# Side-chain requirements of a minibinder for a leucine-rich repeat protein

The site studied here, on a leucine-rich repeat protein from Enterobacteriaceae, sets nonpolar side chains close to arginines and aspartates. A binder faces the problem of burying the former without stripping water from charges that it cannot pair.

Target sequence: MFDLIKHLNEKNIDYTVSDIGNITVFGDLHLRNRGVDALPNNLTVGGRLDLSGNPITKLPESLSVYHTLDLCDSCITEIPDNLEVVEGDLLLCYTPITRLPDNLEVGGDLRISDTPITTLPENLFVRGVLCVRGTRITKLPESLIAAAVIW

Starting 67-residue minibinder: RILILPLDDNGGFIAIDEDTGEETTATLAADVTVSDENLDDYIFRFEEVDGNLVLFFRYRDSDEWLR

Co-folded model of the target and the binder:
Amino acid sequence: MFDLIKHLNEKNIDYTVSDIGNITVFGDLHLRNRGVDALPNNLTVGGRLDLSGNPITKLPESLSVYHTLDLCDSCITEIPDNLEVVEGDLLLCYTPITRLPDNLEVGGDLRISDTPITTLPENLFVRGVLCVRGTRITKLPESLIAAAVIW
Amino acid sequence: RILILPLDDNGGFIAIDEDTGEETTATLAADVTVSDENLDDYIFRFEEVDGNLVLFFRYRDSDEWLR
């Protein structure tokens, strides 16, 4: 089991713990290839959260990431409806994910390359570029909003 | 409108206007070659500059935007 607090202390990463035990990391949290199998519920990351290359299969409840959330090469199977990525990219490349939440909004790029996704949610909003190369998608939703699509 | 961006043979993109079908060429800087193997290392933004479609990019680990 991955121990987030131990990692934060070892790397001298600034964080607070609320009275009820919720952890806020003020800056970036770089966890690439760290054997991360789970994170605590109600985690807030004020910068980028790099979870790439980890065995994590599900995100914690009420995860909030201010900038980019990188899940590429993880084992993520789903994205919870209550995930918050405020201003950054959502990177899901090379994951086993099969679908995205209805009404997903991404403030930057959405990268789903080389996933088994076959359909996109009807009201998908991507402020930046949507990359769907290597998916099973054959047509885009008519109501899709994106700046561009890489196919 | 939405632009569709298939890769060309030279590591750039063909920009196709979904509504009109019009094609233009958008390329990255000469020192960067994009392929199916490294496409996901980059983040892309399109902006219209002086009536032209301009592609900006950065490495996904970097804050620096390039043209």
């Amino acid at each position: 089991m991955f121990d987030l607090i131990k990692h934060l202390n070892e790397k001298n990463i600034d964080y607070t713990v609320s009275d009820i035990g919720n952890i806020t990391v003020f800056g970036d949290l770089h966890l690439r290839n760290r054997g991360v199998d789970a994170l605590p519920n109600n985690l807030t990351v004020g910068g980028r959260l790099d979870l790439s290359g980890n065995p994590i299969t599900k995100l914690p409840e009420s995860l909030s990431v201010y900038h980019t959330l990188d899940l590429c090469d993880s084992c993520i199977t789903e994205i919870p409806d209550n995930l918050e990525v405020v201003e950054g990219d959502l990177l899901l490349c090379y994951t086993p994910i099969t679908r995205l939440p209805d009404n997903l909004e991404v403030g930057g790029d959405l990268r789903i390359s080389d996933t088994p996704i076959t359909t996109l949610p009807e009201n998908l909003f991507v402020r930046g570029v949507l990359c769907v190369r290597g998916t099973r998608i054959t047509k885009l939703p008519e109501s899709l909003i994106a700046a561009a699509v890489i196919w | 409108r939405i632009l569709i961006l298939p890769l060309d043979d030279n590591g750039g993109f063909i920009a196709i206007d979904e509504d009109t079908g019009e094609e233009t060429t958008a390329t990255l800087a000469a020192d960067v070659t994009v392929s199916d193997e490294n496409l996901d290392d980059y983040i892309f933004r399109f902006e219209e500059v002086d009536g032209n479609l301009v592609l900006f990019f950065r490495y996904r680990d970097s804050d620096e935007w390039l043209r």

All structures and outcomes below were computed, and none was measured. Each mutant was built on, and compared with, the best design up to that point, called the incumbent. Mutations always refer to the binder, and target residues are identified as such.

## Binder strands and connecting loops

The starting design could not be placed reliably on the target, so its residues had no assignable contacts. Its first mutant combined L7P, in strand 1, with the loop mutation L39I. In summary, the pair was a predicted setback, and placement remained uncertain. Proline lacks a backbone amide hydrogen and may have disturbed the strand.

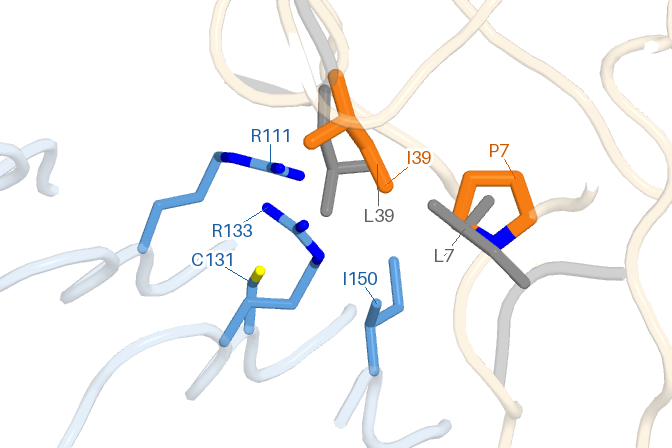
L39I and L7P near target Arg111, Cys131, Arg133 and Ile150, with old side chains gray, new ones orange and target residues blue. These views use one predicted model apiece and draw its polar contacts as dashes; a bond that most other predictions lack is treated as absent in the text.

I43K added a charge to strand 4, and D63W replaced a loop carboxylate with a bulky indole. Our best guess from the modelling was that they weakened binding. No dependable binding mode emerged, leaving no contacts to explain the result.

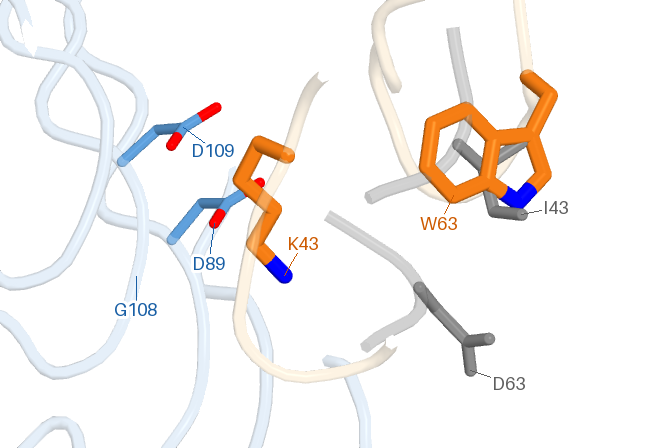
I43K and D63W, superposed on the original side chains, near target Asp89, Gly108 and Asp109.

R1L and S62V made two polar loop positions nonpolar. The model indicated a weaker interface. Placement was still unresolved, so the cause was unclear, and the starting design remained the incumbent.

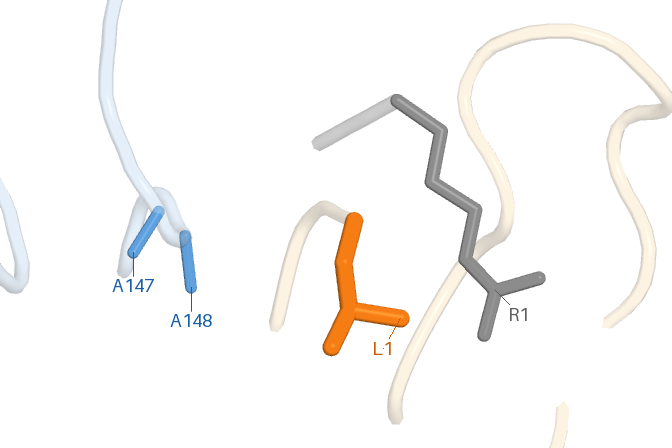
R1L, superposed on the original side chain, near target Ala147 and Ala148.

## The target's C-terminal strand and its surroundings

L3Y and F44M altered strands 1 and 4, again at residues without known partners. The model suggested enhanced recognition of the target, and this mutant became the incumbent. A defined complex appeared, in which Tyr3 paired backbone to backbone with target Val149. Met44 made a backbone hydrogen bond to target Asp109 and lay against target Val129 and Ile150. Flexible methionine may have fitted there better than a rigid ring, although neither mutation was tested alone.

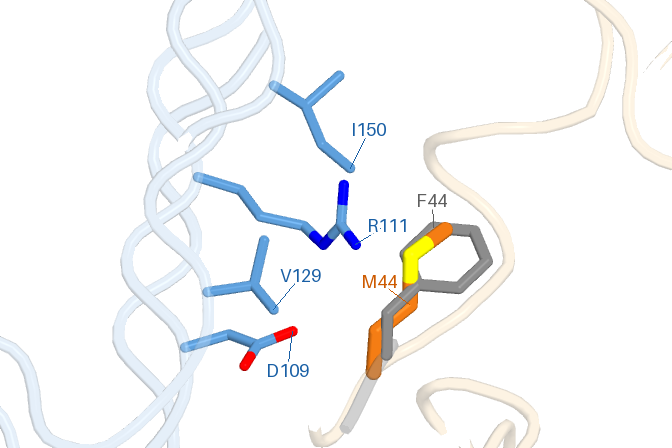
F44M beside target Asp109, Arg111, Val129 and Ile150.

Y3W and M44K changed the same positions, where Tyr3 paired with target Val149 and Met44 touched target Asp109, Val129 and Ile150. The predicted outcome was a greatly destabilized complex, with no reliable placement. Lysine resembles methionine in shape, but burying its charge against valine and isoleucine would be costly. The larger tryptophan may also have contributed.

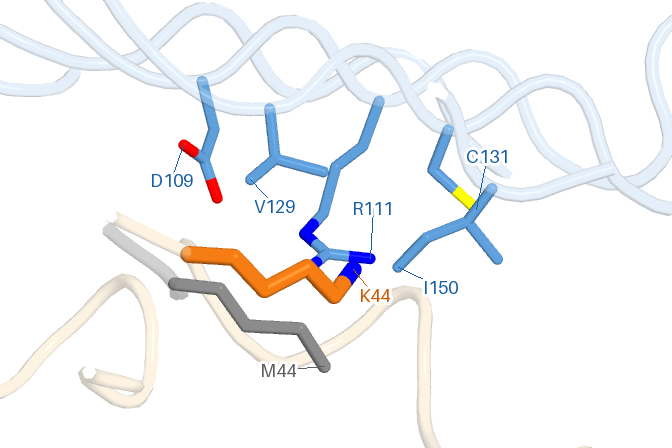
M44K, in superposition, near target Asp109, Arg111, Val129, Cys131 and Ile150.

I2D and F46Q replaced loop residue Ile2, which rested on target Leu144, and strand 4 residue Phe46, which covered target Ala147 and Ala148. For binding, they presumably left the mutant far inferior to the incumbent. The model no longer settled on a complex, probably because polar groups, one of them charged, now faced surfaces that offered little to replace their bonds to water.

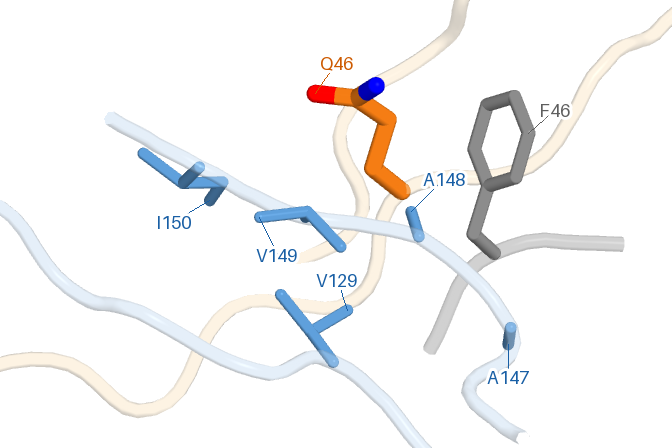
F46Q beside target Val129 and Ala147 through Ile150.

R1H and D36E were both loop mutations. Arg1 had grazed target Ala146 and Ala147, and Asp36 had formed a salt bridge with target Arg133. Overall, the change was computed to be neutral, and it was not carried forward. His1 brushed only target Ala146, while Glu36 lay against target Arg133 without the salt bridge, suggesting that this ion pair was dispensable.

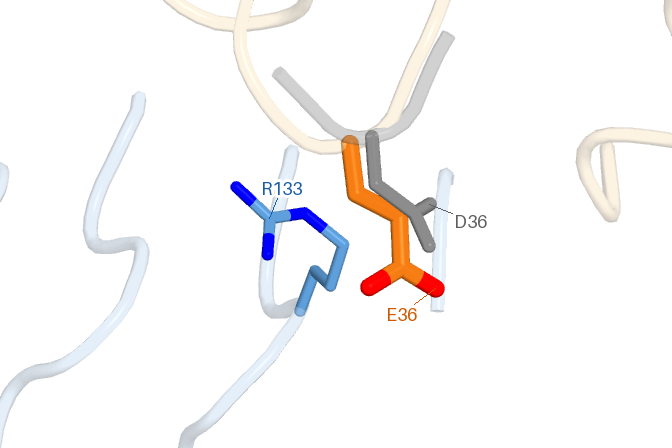
D36E beside target Arg133.

I2L was combined with the loop mutation L28K. Ile2 had contacted target Leu144, whereas Leu28 had no persistent partner. Our expectation from the model was stronger binding, and the mutant became the incumbent. Leu2 now lay against target Ala146, Ala148 and Val149, although binder Tyr42 lost a backbone hydrogen bond to target Arg111. Leucine branches farther from the backbone than isoleucine and may have suited this patch better. Lys28 stayed clear of the target, but an indirect contribution could not be excluded.

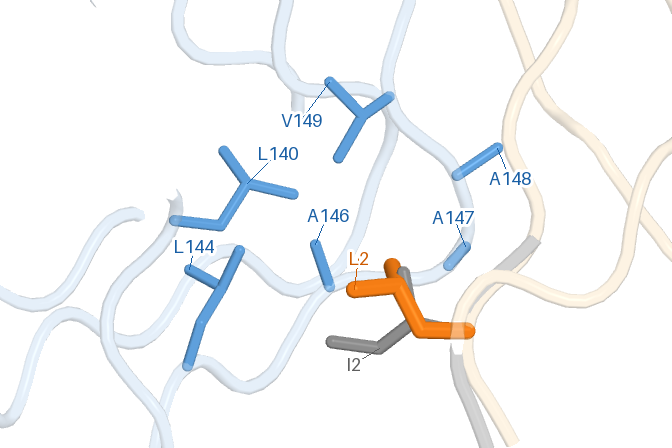
I2L among target Leu140, Leu144 and Ala146 through Val149.

M44V shortened the side chain that reached target Val129 and Ile150, while S62T enlarged a loop residue in slight contact with target Arg48. The model reported a much weaker interface and could not position the mutant with confidence. Valine is nonpolar but short and branched, so position 44 may have required reach as well as hydrophobicity. A cost from Thr62 was also possible.

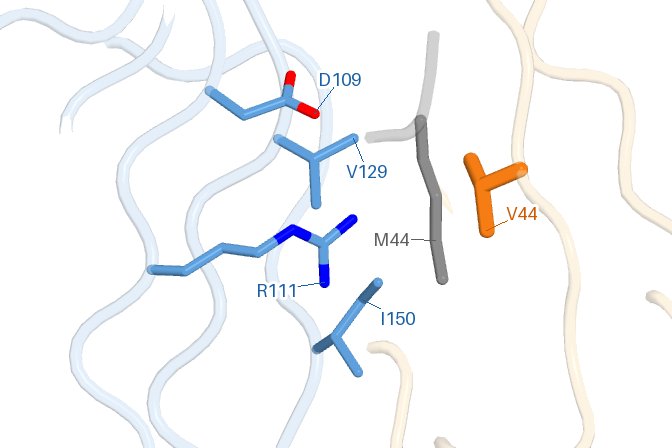
M44V beside target Asp109, Arg111, Val129 and Ile150.

Y3H and L7N both lay in strand 1, where Tyr3 paired with target Val149 and Leu7 leaned on target Ile150. The model suggested severely hindered recognition, and the defined complex was lost. Asparagine removed nonpolar cover from target Ile150 and is a poor strand former. Histidine could in principle retain the backbone pairing, so the contacts did not explain any preference for tyrosine.

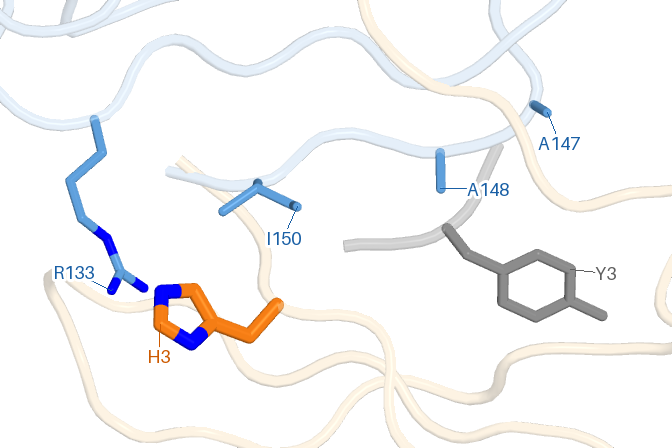
Y3H, in superposition, near target Arg133, Ala147, Ala148 and Ile150.

I4V trimmed a strand 1 residue that lightly touched target Leu140, Val149 and Trp151, and D63P removed a loop carboxylate paired with target Arg48. The computed result was strong destabilization of the complex, whose arrangement became uncertain. Losing the salt bridge while constraining the loop offered one explanation, though valine may also have fallen short of its neighbors.

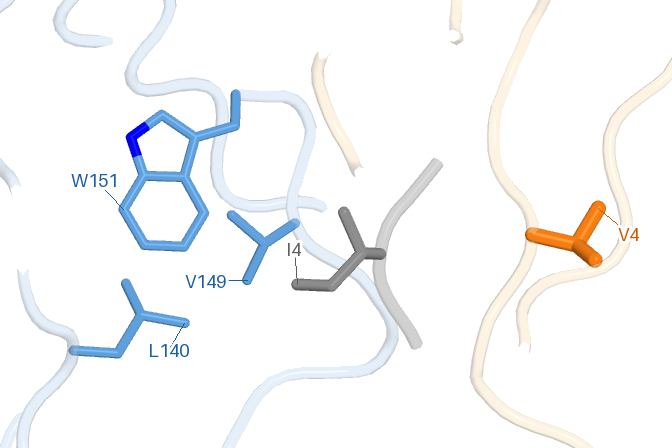
I4V, in superposition, near target Leu140, Val149 and Trp151.

## The charged face

D40P was paired with Y42F. Loop residue Asp40 had formed a salt bridge with target Arg111, hydrogen-bonded to target Ser113 and touched target Cys93, despite the like charge of target Asp114 nearby. Tyr42, in strand 4, had only skimmed target Arg111. Predicted binding fell far below that of the incumbent, and no trustworthy placement remained. Loss of the well-connected carboxylate seemed a likelier cause than loss of the tyrosine hydroxyl.

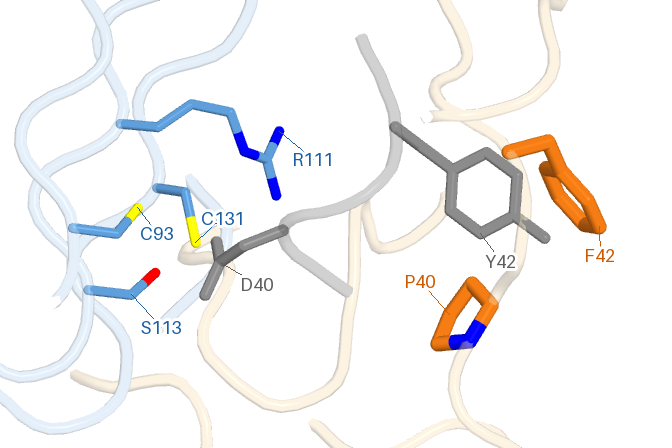
D40P and Y42F, in superposition, near target Cys93, Arg111, Ser113 and Cys131.

D40S and D63G removed the aspartates that paired with target Arg111 and Arg48, respectively. Taken together, they were a large predicted setback, again without a defined complex. Serine can form hydrogen bonds but cannot balance an arginine's charge. The result agreed with the proline mutants at both positions, although the importance of each aspartate was never isolated.

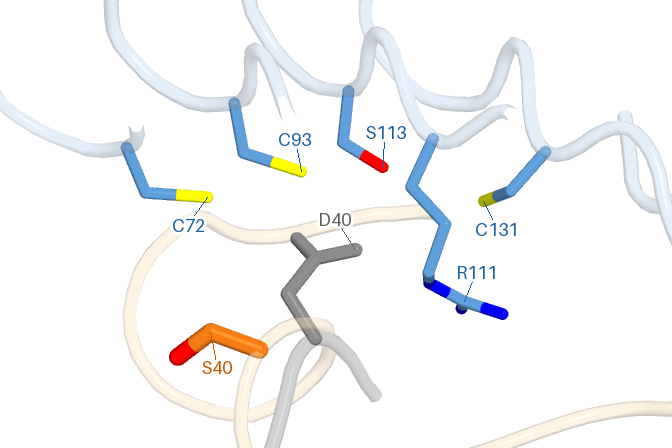
D40S, in superposition, near target Cys72, Cys93, Arg111, Ser113 and Cys131.

L39Y and R60W introduced aromatic rings into loops. Leu39 had contacted target Cys131, Arg133 and Ile150, with a backbone hydrogen bond to target Arg111. Arg60 had formed a salt bridge with target Asp70 and lain across target Cys72 and Leu91, close to the like-charged target Arg32. Our reading of the prediction was that binding weakened sharply. The mutant could not be docked convincingly. Tyrosine may have been too bulky, and tryptophan could not replace the ion pair.

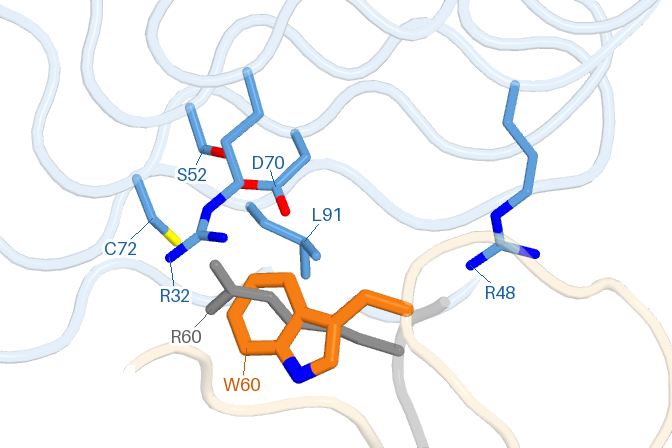
R60W among target Arg32, Arg48, Ser52, Asp70, Cys72 and Leu91.

## The interface and its margins

P6R changed a strand 1 residue with no lasting target contact, while L39V shortened the leucine that touched target Arg111, Cys131, Arg133 and Ile150. According to the model, the interface strengthened, and the mutant became the incumbent. Arg6 made no steady contact either. Val39 kept the backbone bond to target Arg111 and the contact with target Arg133, but released the other residues.

Elsewhere, binder Phe13 gained contact with target Ile150, binder Tyr42 regained its backbone bond to target Arg111, and binder Asp61 lost one to target Arg48. The smaller valine may have let the binder settle differently, or removing proline may have regularized strand 1.

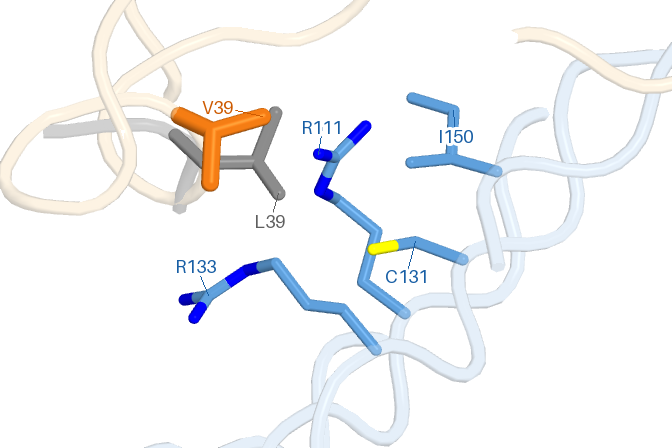
L39V beside target Arg111, Cys131, Arg133 and Ile150.

V49I and L53F enlarged residues in strands 4 and 5 that lay away from the target. The model suggested essentially unchanged recognition, and the incumbent was retained. Neither new side chain engaged the target, which probably explained the tolerance, although binder Leu2 lost contact with target Ala148.

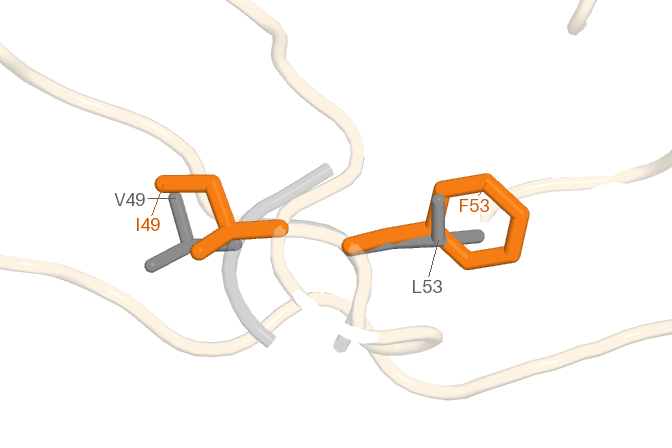
V49I and L53F, with no target residue near enough to be drawn.

M44Q and R60Y replaced the methionine resting on target Ile150 and the arginine paired with target Asp70. The predicted outcome was a far less stable complex. Gln44 kept the backbone bond to target Asp109 and hydrogen-bonded to target Arg111, but left target Ile150. Tyr60 retained a backbone bond to target Arg48 and contact with target Leu91, but lost the salt bridge and target Cys72.

Binder Leu5 gained backbone pairing with target Trp151, while binder Leu2 and Ile43 lost contact with target Ala146 and Leu91, respectively. The added hydrogen bonds apparently could not repay the lost packing and charge pairing.

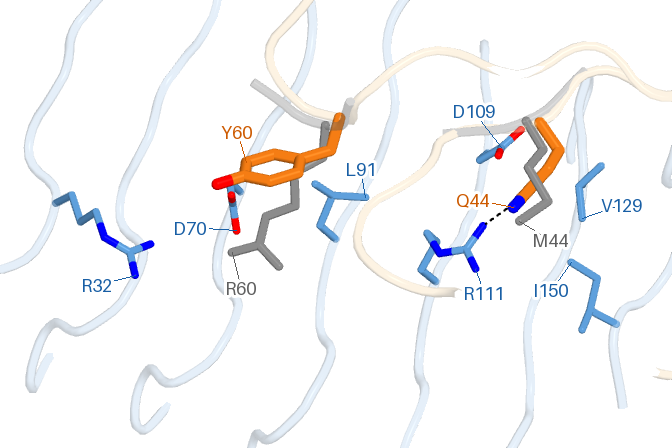
R60Y and M44Q among target Arg32, Asp70, Leu91, Asp109, Arg111, Val129 and Ile150.

## What the target asks of a binder

The best design overall carried I2L, L3Y, P6R, L28K, L39V and F44M. Its interface was confidently modelled, and its predicted binding far exceeded that of the starting design.

Final sequence: RLYILRLDDNGGFIAIDEDTGEETTATKAADVTVSDENVDDYIMRFEEVDGNLVLFFRYRDSDEWLR

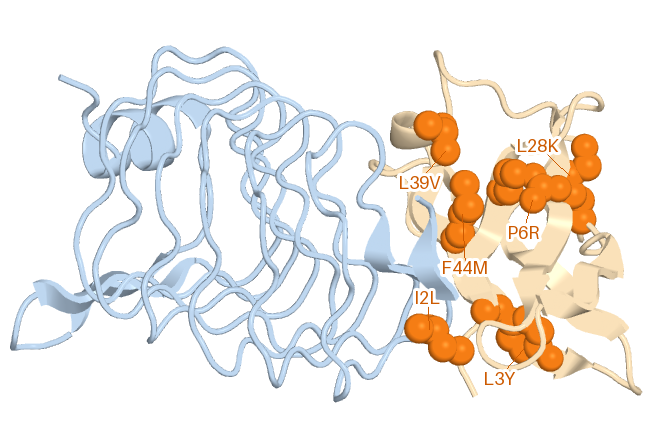
The final complex, with the target pale blue, the binder pale orange and side chains differing from the start as orange spheres.

The predictions favored a binder strand that paired with target Val149 through the backbones of Tyr3 and Leu5. Around it, the nonpolar binder residues Leu2, Ile4, Leu5, Phe13 and Phe46 covered the target from Ala146 to Trp151. Position 44 favored a long, flexible, nonpolar side chain against target Ile150, with methionine the best of those tried. Position 39 accommodated a compact valine.

On the charged face, the predictions favored complementary partners. Binder Asp40 finally paired with target Arg111 and Arg133 and hydrogen-bonded to target Tyr94 and Ser113. Binder Arg60 paired with target Asp70, and binder Asp63 with target Arg48. Binder Arg58 and Ile43, which was varied only before a complex emerged, contributed a salt bridge to target Asp89 and packing on target Leu91, respectively.

Because every mutant carried two mutations, single-position preferences remained inferences. With that caveat, the predictions argued against polar groups on the nonpolar patch, short or bulky replacements for Met44, aromatic rings at positions 39 and 60, and loss of charge at positions 40, 60 and 63.